A lone tryptophan sits among leucines on a helical face of our target, the flagellar secretion chaperone FliS from a Poribacteria bacterium. We approach that face with a 71-residue minibinder.

Here is the target: MQNSTYGKYQKMQVETADKGALLLMLYDGLILALKKMQNVLGAETVDQGTLAEEAFRARGILYELMGALDDKHNKELTSNLYSLYEYFLHQVGETITQSDPTLLDDVIQQLQELREAWATAVQDNRAEKTYGTDKATASTGEPSKRSEKTITA

And here is the starting binder: MTPEEIEREFLKFLKEVEEMGPEALDDEEVLERIREYIQAYKESGASYRKVMRLYFYAQIVLLKLLIELLN

Structure prediction before any mutation:
Amino acid sequence: MQNSTYGKYQKMQVETADKGALLLMLYDGLILALKKMQNVLGAETVDQGTLAEEAFRARGILYELMGALDDKHNKELTSNLYSLYEYFLHQVGETITQSDPTLLDDVIQQLQELREAWATAVQDNRAEKTYGTDKATASTGEPSKRSEKTITA
Amino acid sequence: MTPEEIEREFLKFLKEVEEMGPEALDDEEVLERIREYIQAYKESGASYRKVMRLYFYAQIVLLKLLIELLN
Repeated sequence: MQNSTYGKYQKMQVETADKGALLLMLYDGLILALKKMQNVLGAETVDQGTLAEEAFRARGILYELMGALDDKHNKELTSNLYSLYEYFLHQVGETITQSDPTLLDDVIQQLQELREAWATAVQDNRAEKTYGTDKATASTGEPSKRSEKTITA
Repeated sequence: MTPEEIEREFLKFLKEVEEMGPEALDDEEVLERIREYIQAYKESGASYRKVMRLYFYAQIVLLKLLIELLN
């Protein structure tokens, strides 16, 4: 509908960016939204509008992460991750209902650990694509199994 | 088994899975056993949050193995 120049540019930017980098950006955005929810709930006066906006952003990112799952390579890894994202959605809802920011503590910690695991894989792939002839390439021992799609799980 | 015993045995199993290396990612017996542990934990009456921690532990191990495969 509004397939505008902005939408085309944004899509082109995603297509030329590393798909792993996009995954990390989604995780960072999600973690930030959850931390903002905690900050809003921790304030002397709770801004319900801001709380709703950050919750909406967090849910939107979680739905995007769930929709991006590809079970071609490992159905168990995909299924577990889907269940974790459903749990995170549940915890976002409970945080709002109970006005309890501590319900997000474990969620944020788990997302940070998941993000760190993905960042290790993305960093290795990124270094190879960026510095194909530098010493990082010369020192890699077993590059043959790499696939951009296996990062999505 | 008590929920605490199930969790302890599951973590021991996950350590064994991690030691098996990347081949565990496609080992149907390993994957079925993960599902069986989590199901037993659910049936023991563990809370939703606690059940989801077992999913989390499994996910981290499987991701570590995937990273090893990609190296």

Every structure and outcome here is a prediction, with no binding measurement behind it. Each round is compared with the working design, the best so far.

## Round 1: L63N

We begin on the binder's fourth helix, where L63 rests against target L77, A117 and the tryptophan, W118. On this target, L63N is a probable impairment, and a large one. The variant cannot be placed reliably, likely because a polar amide suits this greasy patch poorly.

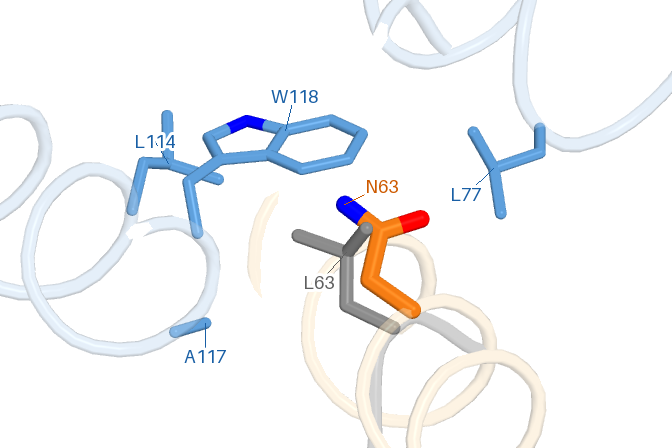
L63N, laid onto the earlier pose, with the old side chain gray, the new one orange, and target L77, A117 and W118 blue. The close-ups each come from a single predicted structure, whose polar contacts are dashed; a bond that most other predictions lack is treated as absent in the text.

## Round 2: M52R

Binder M52 touches target S83, L84 and Y87. Against the working design, M52R is predicted to be far worse. Again no dependable pose emerges, suggesting that a long, charged side chain is hard to accommodate here.

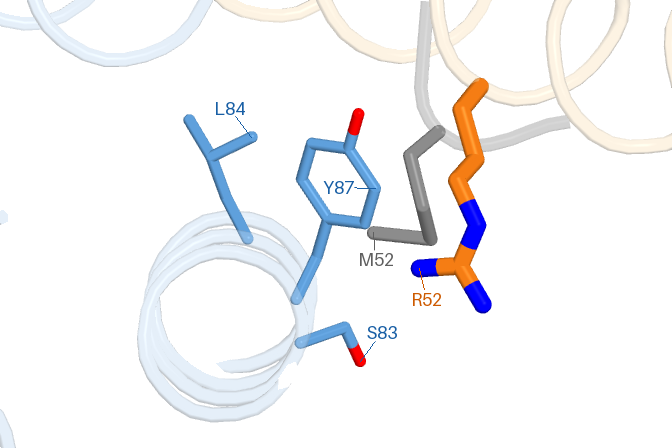
M52R beside target S83, L84 and Y87.

## Round 3: I60M

Binder I60 lies against target E113 and L114. With I60M we probably have a better binder, and we keep it. Methionine has the same partners, so the contacts don't explain the gain; perhaps its unbranched chain fits more easily.

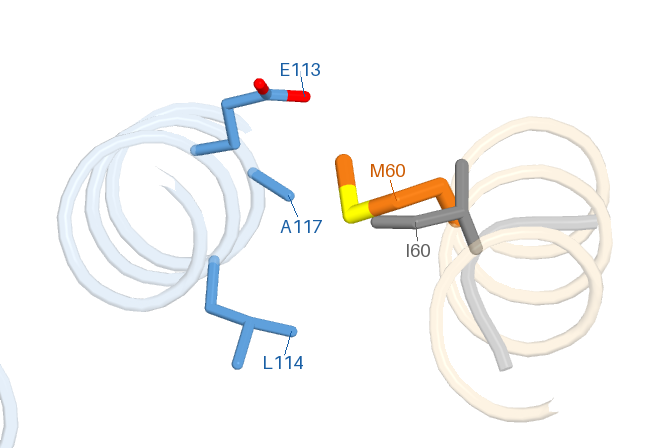
I60M beside target E113, L114 and A117.

## Round 4: L31M and Q59V

Binder L31 touches target E76, while Q59 meets target L77, N80 and L84 and hydrogen-bonds to the L77 backbone. Together, these substitutions probably improve binding greatly, and both carry forward.

M31 still touches E76, and V59 sits against L77, N80 and L81. The binder shifts, and its I67 leaves target A117. Valine may suit these leucines well enough to outweigh the lost hydrogen bond, but we cannot credit either substitution alone.

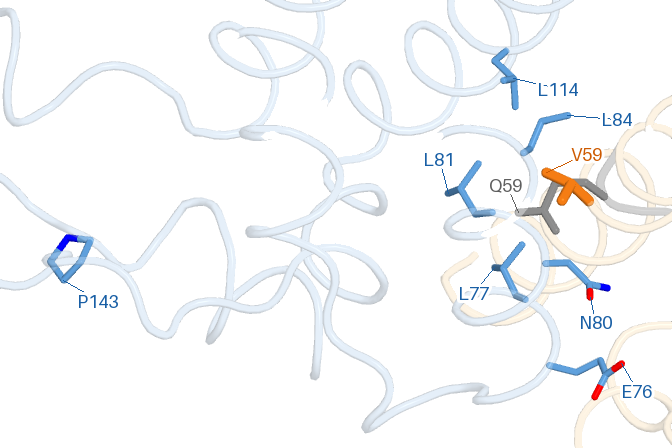
Q59V among target L77, N80, L81 and L84.

## Round 5: Y48P

Binder Y48 leans on two target rings, Y87 and H90. In the prediction, Y48P badly underperforms the working design. Proline keeps only Y87, and binder M52 trades target S83 for Q110. Losing the aromatic surface likely hurts, and proline may also disturb the helix.

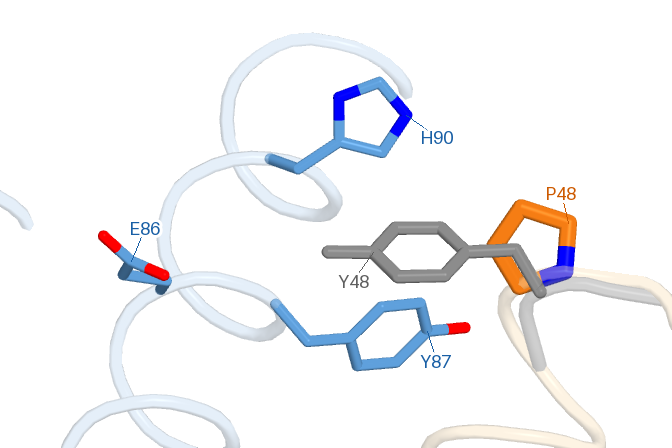
Y48P beside target E86, Y87 and H90.

## Round 6: M31D and R49E

Binder M31 touches target E76, and binder R49 makes a salt bridge with target D106. Introduced together, M31D and R49E leave the predicted affinity severely compromised.

Each new carboxylate now lies near an acidic target residue. The pose moves, and binder R53 takes up a bridge to D106. Charge repulsion is the natural reading, though we can't apportion it between the sites.

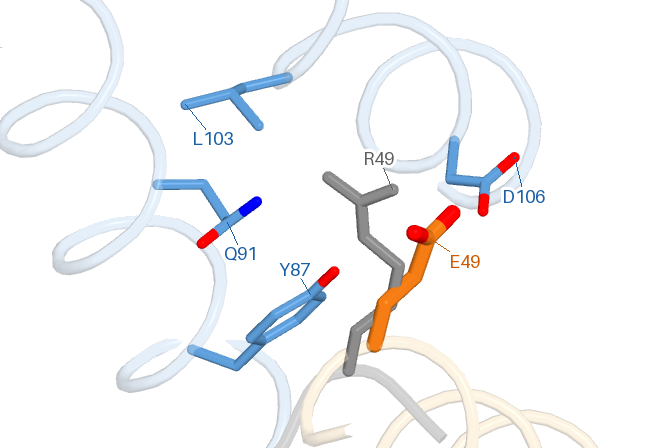
R49E beside target Y87, Q91, L103 and D106.

## Round 7: Y55Q

Binder Y55 covers target N80 and S83. Y55Q is a probable wash, so tyrosine stays. Glutamine hydrogen-bonds to N80 and binder F56 picks up target L114, which may compensate for the missing ring.

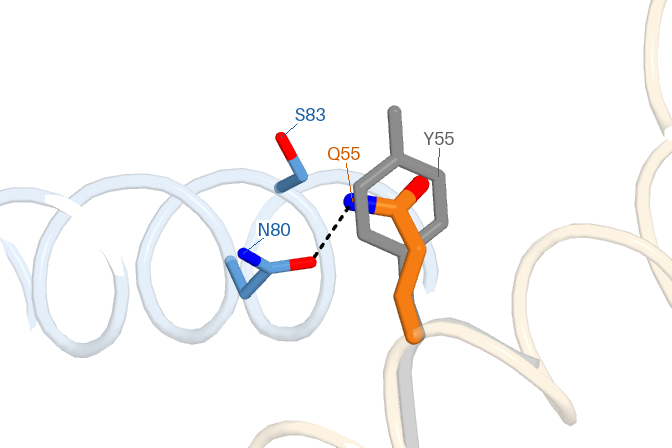
Y55Q beside target N80 and S83.

## Round 8: L70Q

Near the binder's end, L70 has no lasting contact with the target. Compared with the working design, L70Q is computed to be equivalent, and is not retained. Glutamine finds no steady partner either, which likely explains the tolerance, although binder L63 loses touch with target L77.

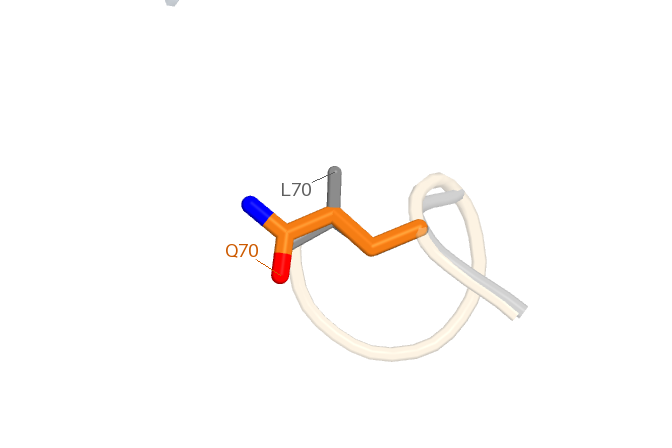
L70Q, with the old binder laid onto the new pose and no target residue near enough to draw.

## Round 9: F56L

Binder F56 spans target L84, Q110 and E113. F56L probably makes a much worse binder.

Leucine keeps L84 and Q110 but exchanges E113 for L114. Elsewhere on the binder, R53 bridges to target E113, Y55 and V59 reach target L84, and M52 loses target S83. The added contacts apparently cannot replace a broad, flat ring.

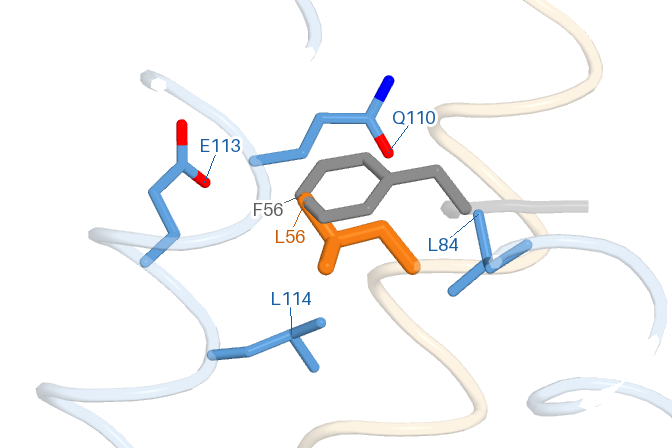
F56L among target L84, Q110, E113 and L114.

## Round 10: R53K and F56L

Binder R53 only grazes target Q110, while F56 lies across target L84, Q110 and E113. This pair probably impairs binding severely.

Lysine also just brushes Q110, and L56 again swaps E113 for L114. Binder M52 loses target S83 and L84, though other side chains gain contacts. Given the previous round, F56L could account for the damage by itself.

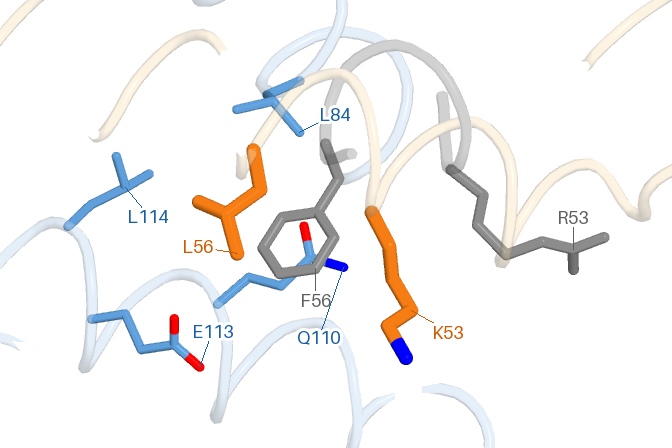
F56L and R53K with target L84, Q110, E113 and L114.

## Round 11: R49Y

We return to binder R49 and its salt bridge with target D106. R49Y is expected to underperform the working design. Tyrosine touches target Y87 and hydrogen-bonds to D106, while binder I67 gains target A117 and M52 loses target L84. A neutral hydrogen bond seems an incomplete replacement for the charge pair.

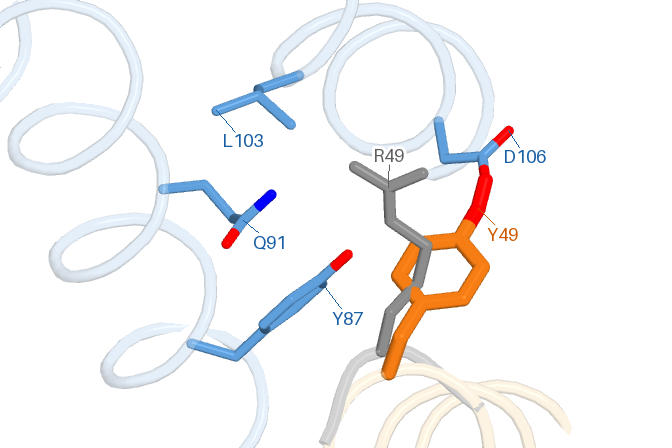
R49Y beside target Y87, Q91, L103 and D106.

## Round 12: L25H and R49F

Binder L25 touches target N74, in a loop, and makes a backbone hydrogen bond to it; R49 pairs with target D106. With both substitutions introduced, modelled affinity is heavily compromised.

The binder shifts, H25 scarcely reaches N74, and F49 lies against target Y87 and Q91. Both polar links are gone, and either loss could matter.

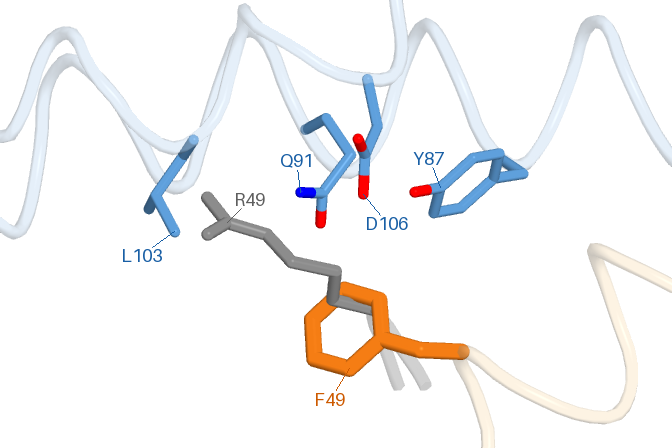
R49F beside target Y87, Q91, L103 and D106.

## Round 13: F56V

Now valine replaces binder F56, the ring against target L84, Q110 and E113. F56V is a probable impairment, by a wide margin. Valine keeps L84 and Q110 but misses E113, and the pose moves. As with leucine, a smaller aliphatic side chain seems unable to fill the space.

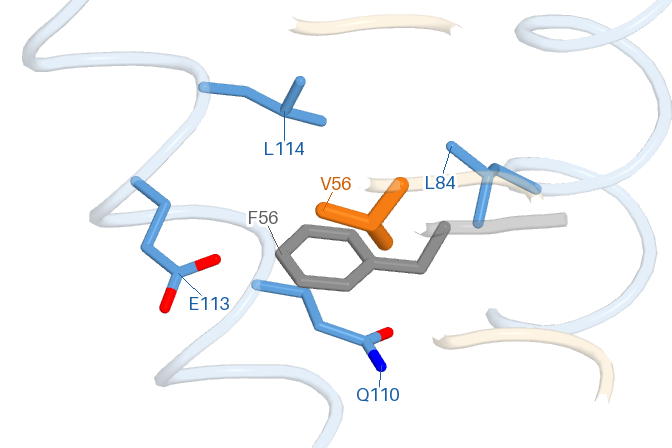
F56V among target L84, Q110, E113 and L114.

## Round 14: I67L

Binder I67 touches target A121. Set against the working design, I67L is predicted to be about equal, so isoleucine stays. Leucine reaches target A117 as well, but extra contact at this edge appears to add little.

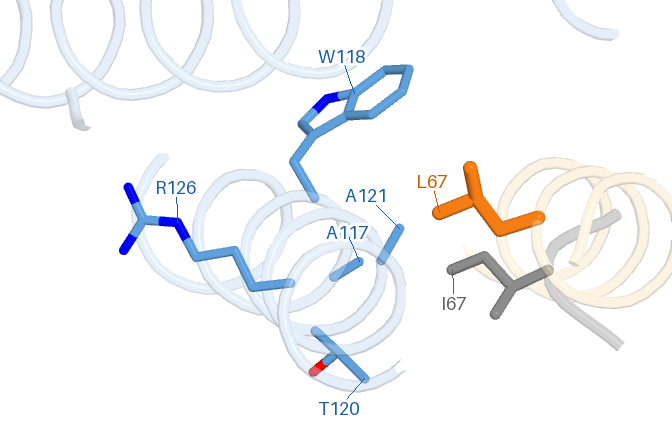
I67L near target A117, W118, T120 and A121.

## Round 15: M52A

Binder M52, remember, contacts target S83, L84 and Y87. M52A probably gives a better binder, and it joins the working design.

Alanine touches only Y87, but look at its neighbours. Binder Y48 gains a hydrogen bond to the Y87 backbone, R49 settles against Y87, and Y55 trades target N80 for L84. A small residue may let them seat more closely, which also fits the poor showing of bulky arginine.

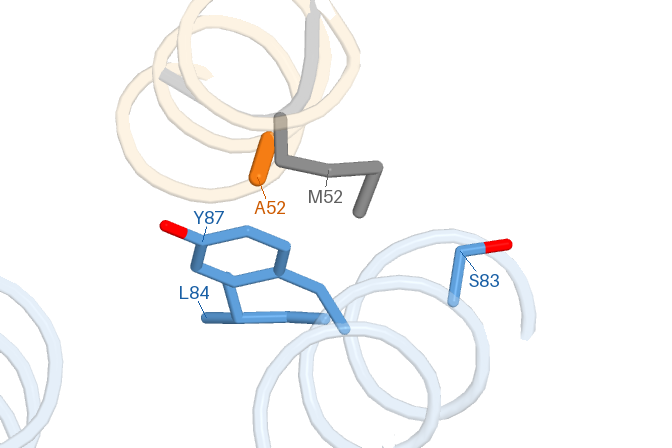
M52A beside target S83, L84 and Y87.

## Round 16: Y48P and F56L

Binder Y48 now holds target Y87 and H90 with that added hydrogen bond, while F56 still meets target L84, Q110 and E113. The double substitution is computed to underperform the working design.

Proline loses H90 and the hydrogen bond, leucine trades E113 for L114, and binder R49 leaves Y87. Each substitution fared poorly alone, so both likely contribute.

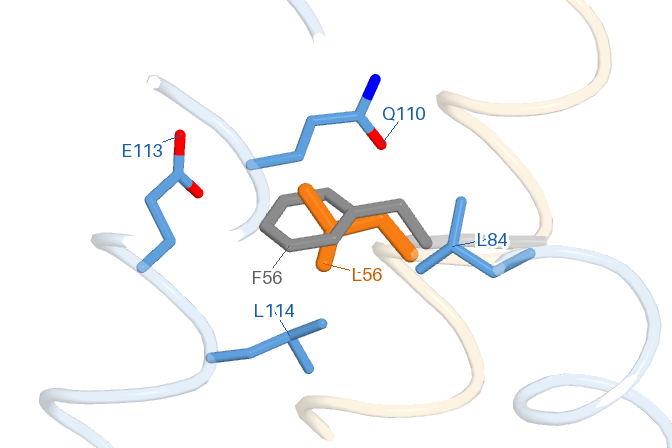
F56L with target L84, Q110, E113 and L114.

## Round 17: L66Y

Binder L66 rests on target H73, in a loop. L66Y probably makes no real difference to binding, and leucine stays. Tyrosine touches the same histidine, suggesting that either side chain serves.

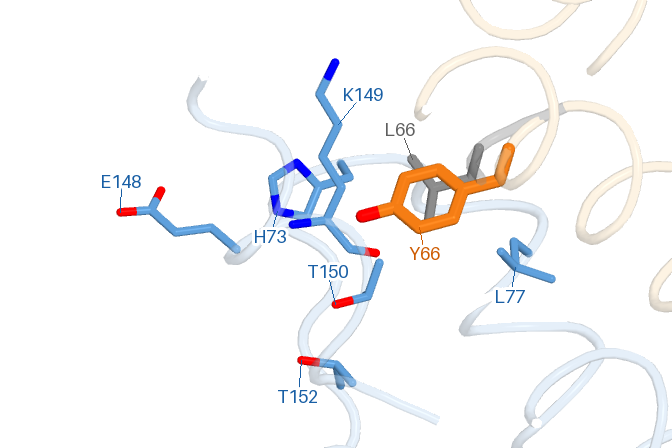
L66Y near target H73, L77 and T152.

## What this target wants

The best design overall comes from round 15. It carries L31M, M52A, Q59V and I60M, and is predicted to bind far better than the start.

Its sequence is: MTPEEIEREFLKFLKEVEEMGPEALDDEEVMERIREYIQAYKESGASYRKVARLYFYAVMVLLKLLIELLN

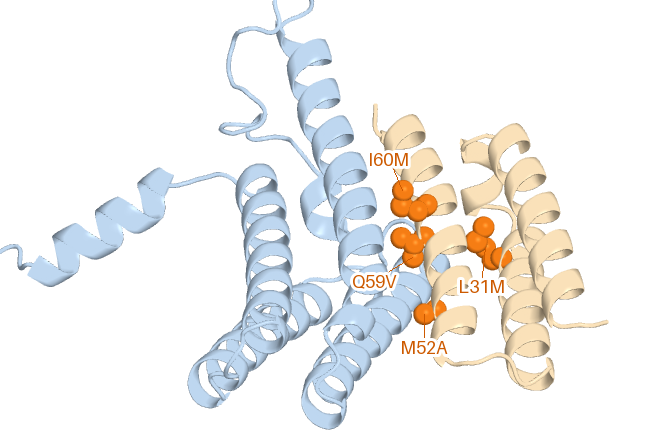
The final complex, with the target pale blue, the binder pale orange, and side chains that differ from the start as orange spheres.

The predictions favor a mostly hydrophobic face on the binder's fourth helix. That means leucine at 63 against target L77 and W118, phenylalanine at 56 across L84, Q110 and E113, and methionine at 60 against E113 and L114. Around target Y87, they favor tyrosine at binder position 48 and a small alanine at 52. Valine at 59 and methionine at 31 are supported only as a pair.

For the target's acidic residues, the modelled interface uses arginines: binder R49 for D106, and R35, never varied, for E76. Binder positions 55, 66, 67 and 70 each tolerate the one alternative tried.

The predictions argue against a polar residue at 63, a bulky charge at 52, proline at 48, smaller aliphatic residues at 56, giving up the positive charge at 49, and placing acids opposite target E76 and D106.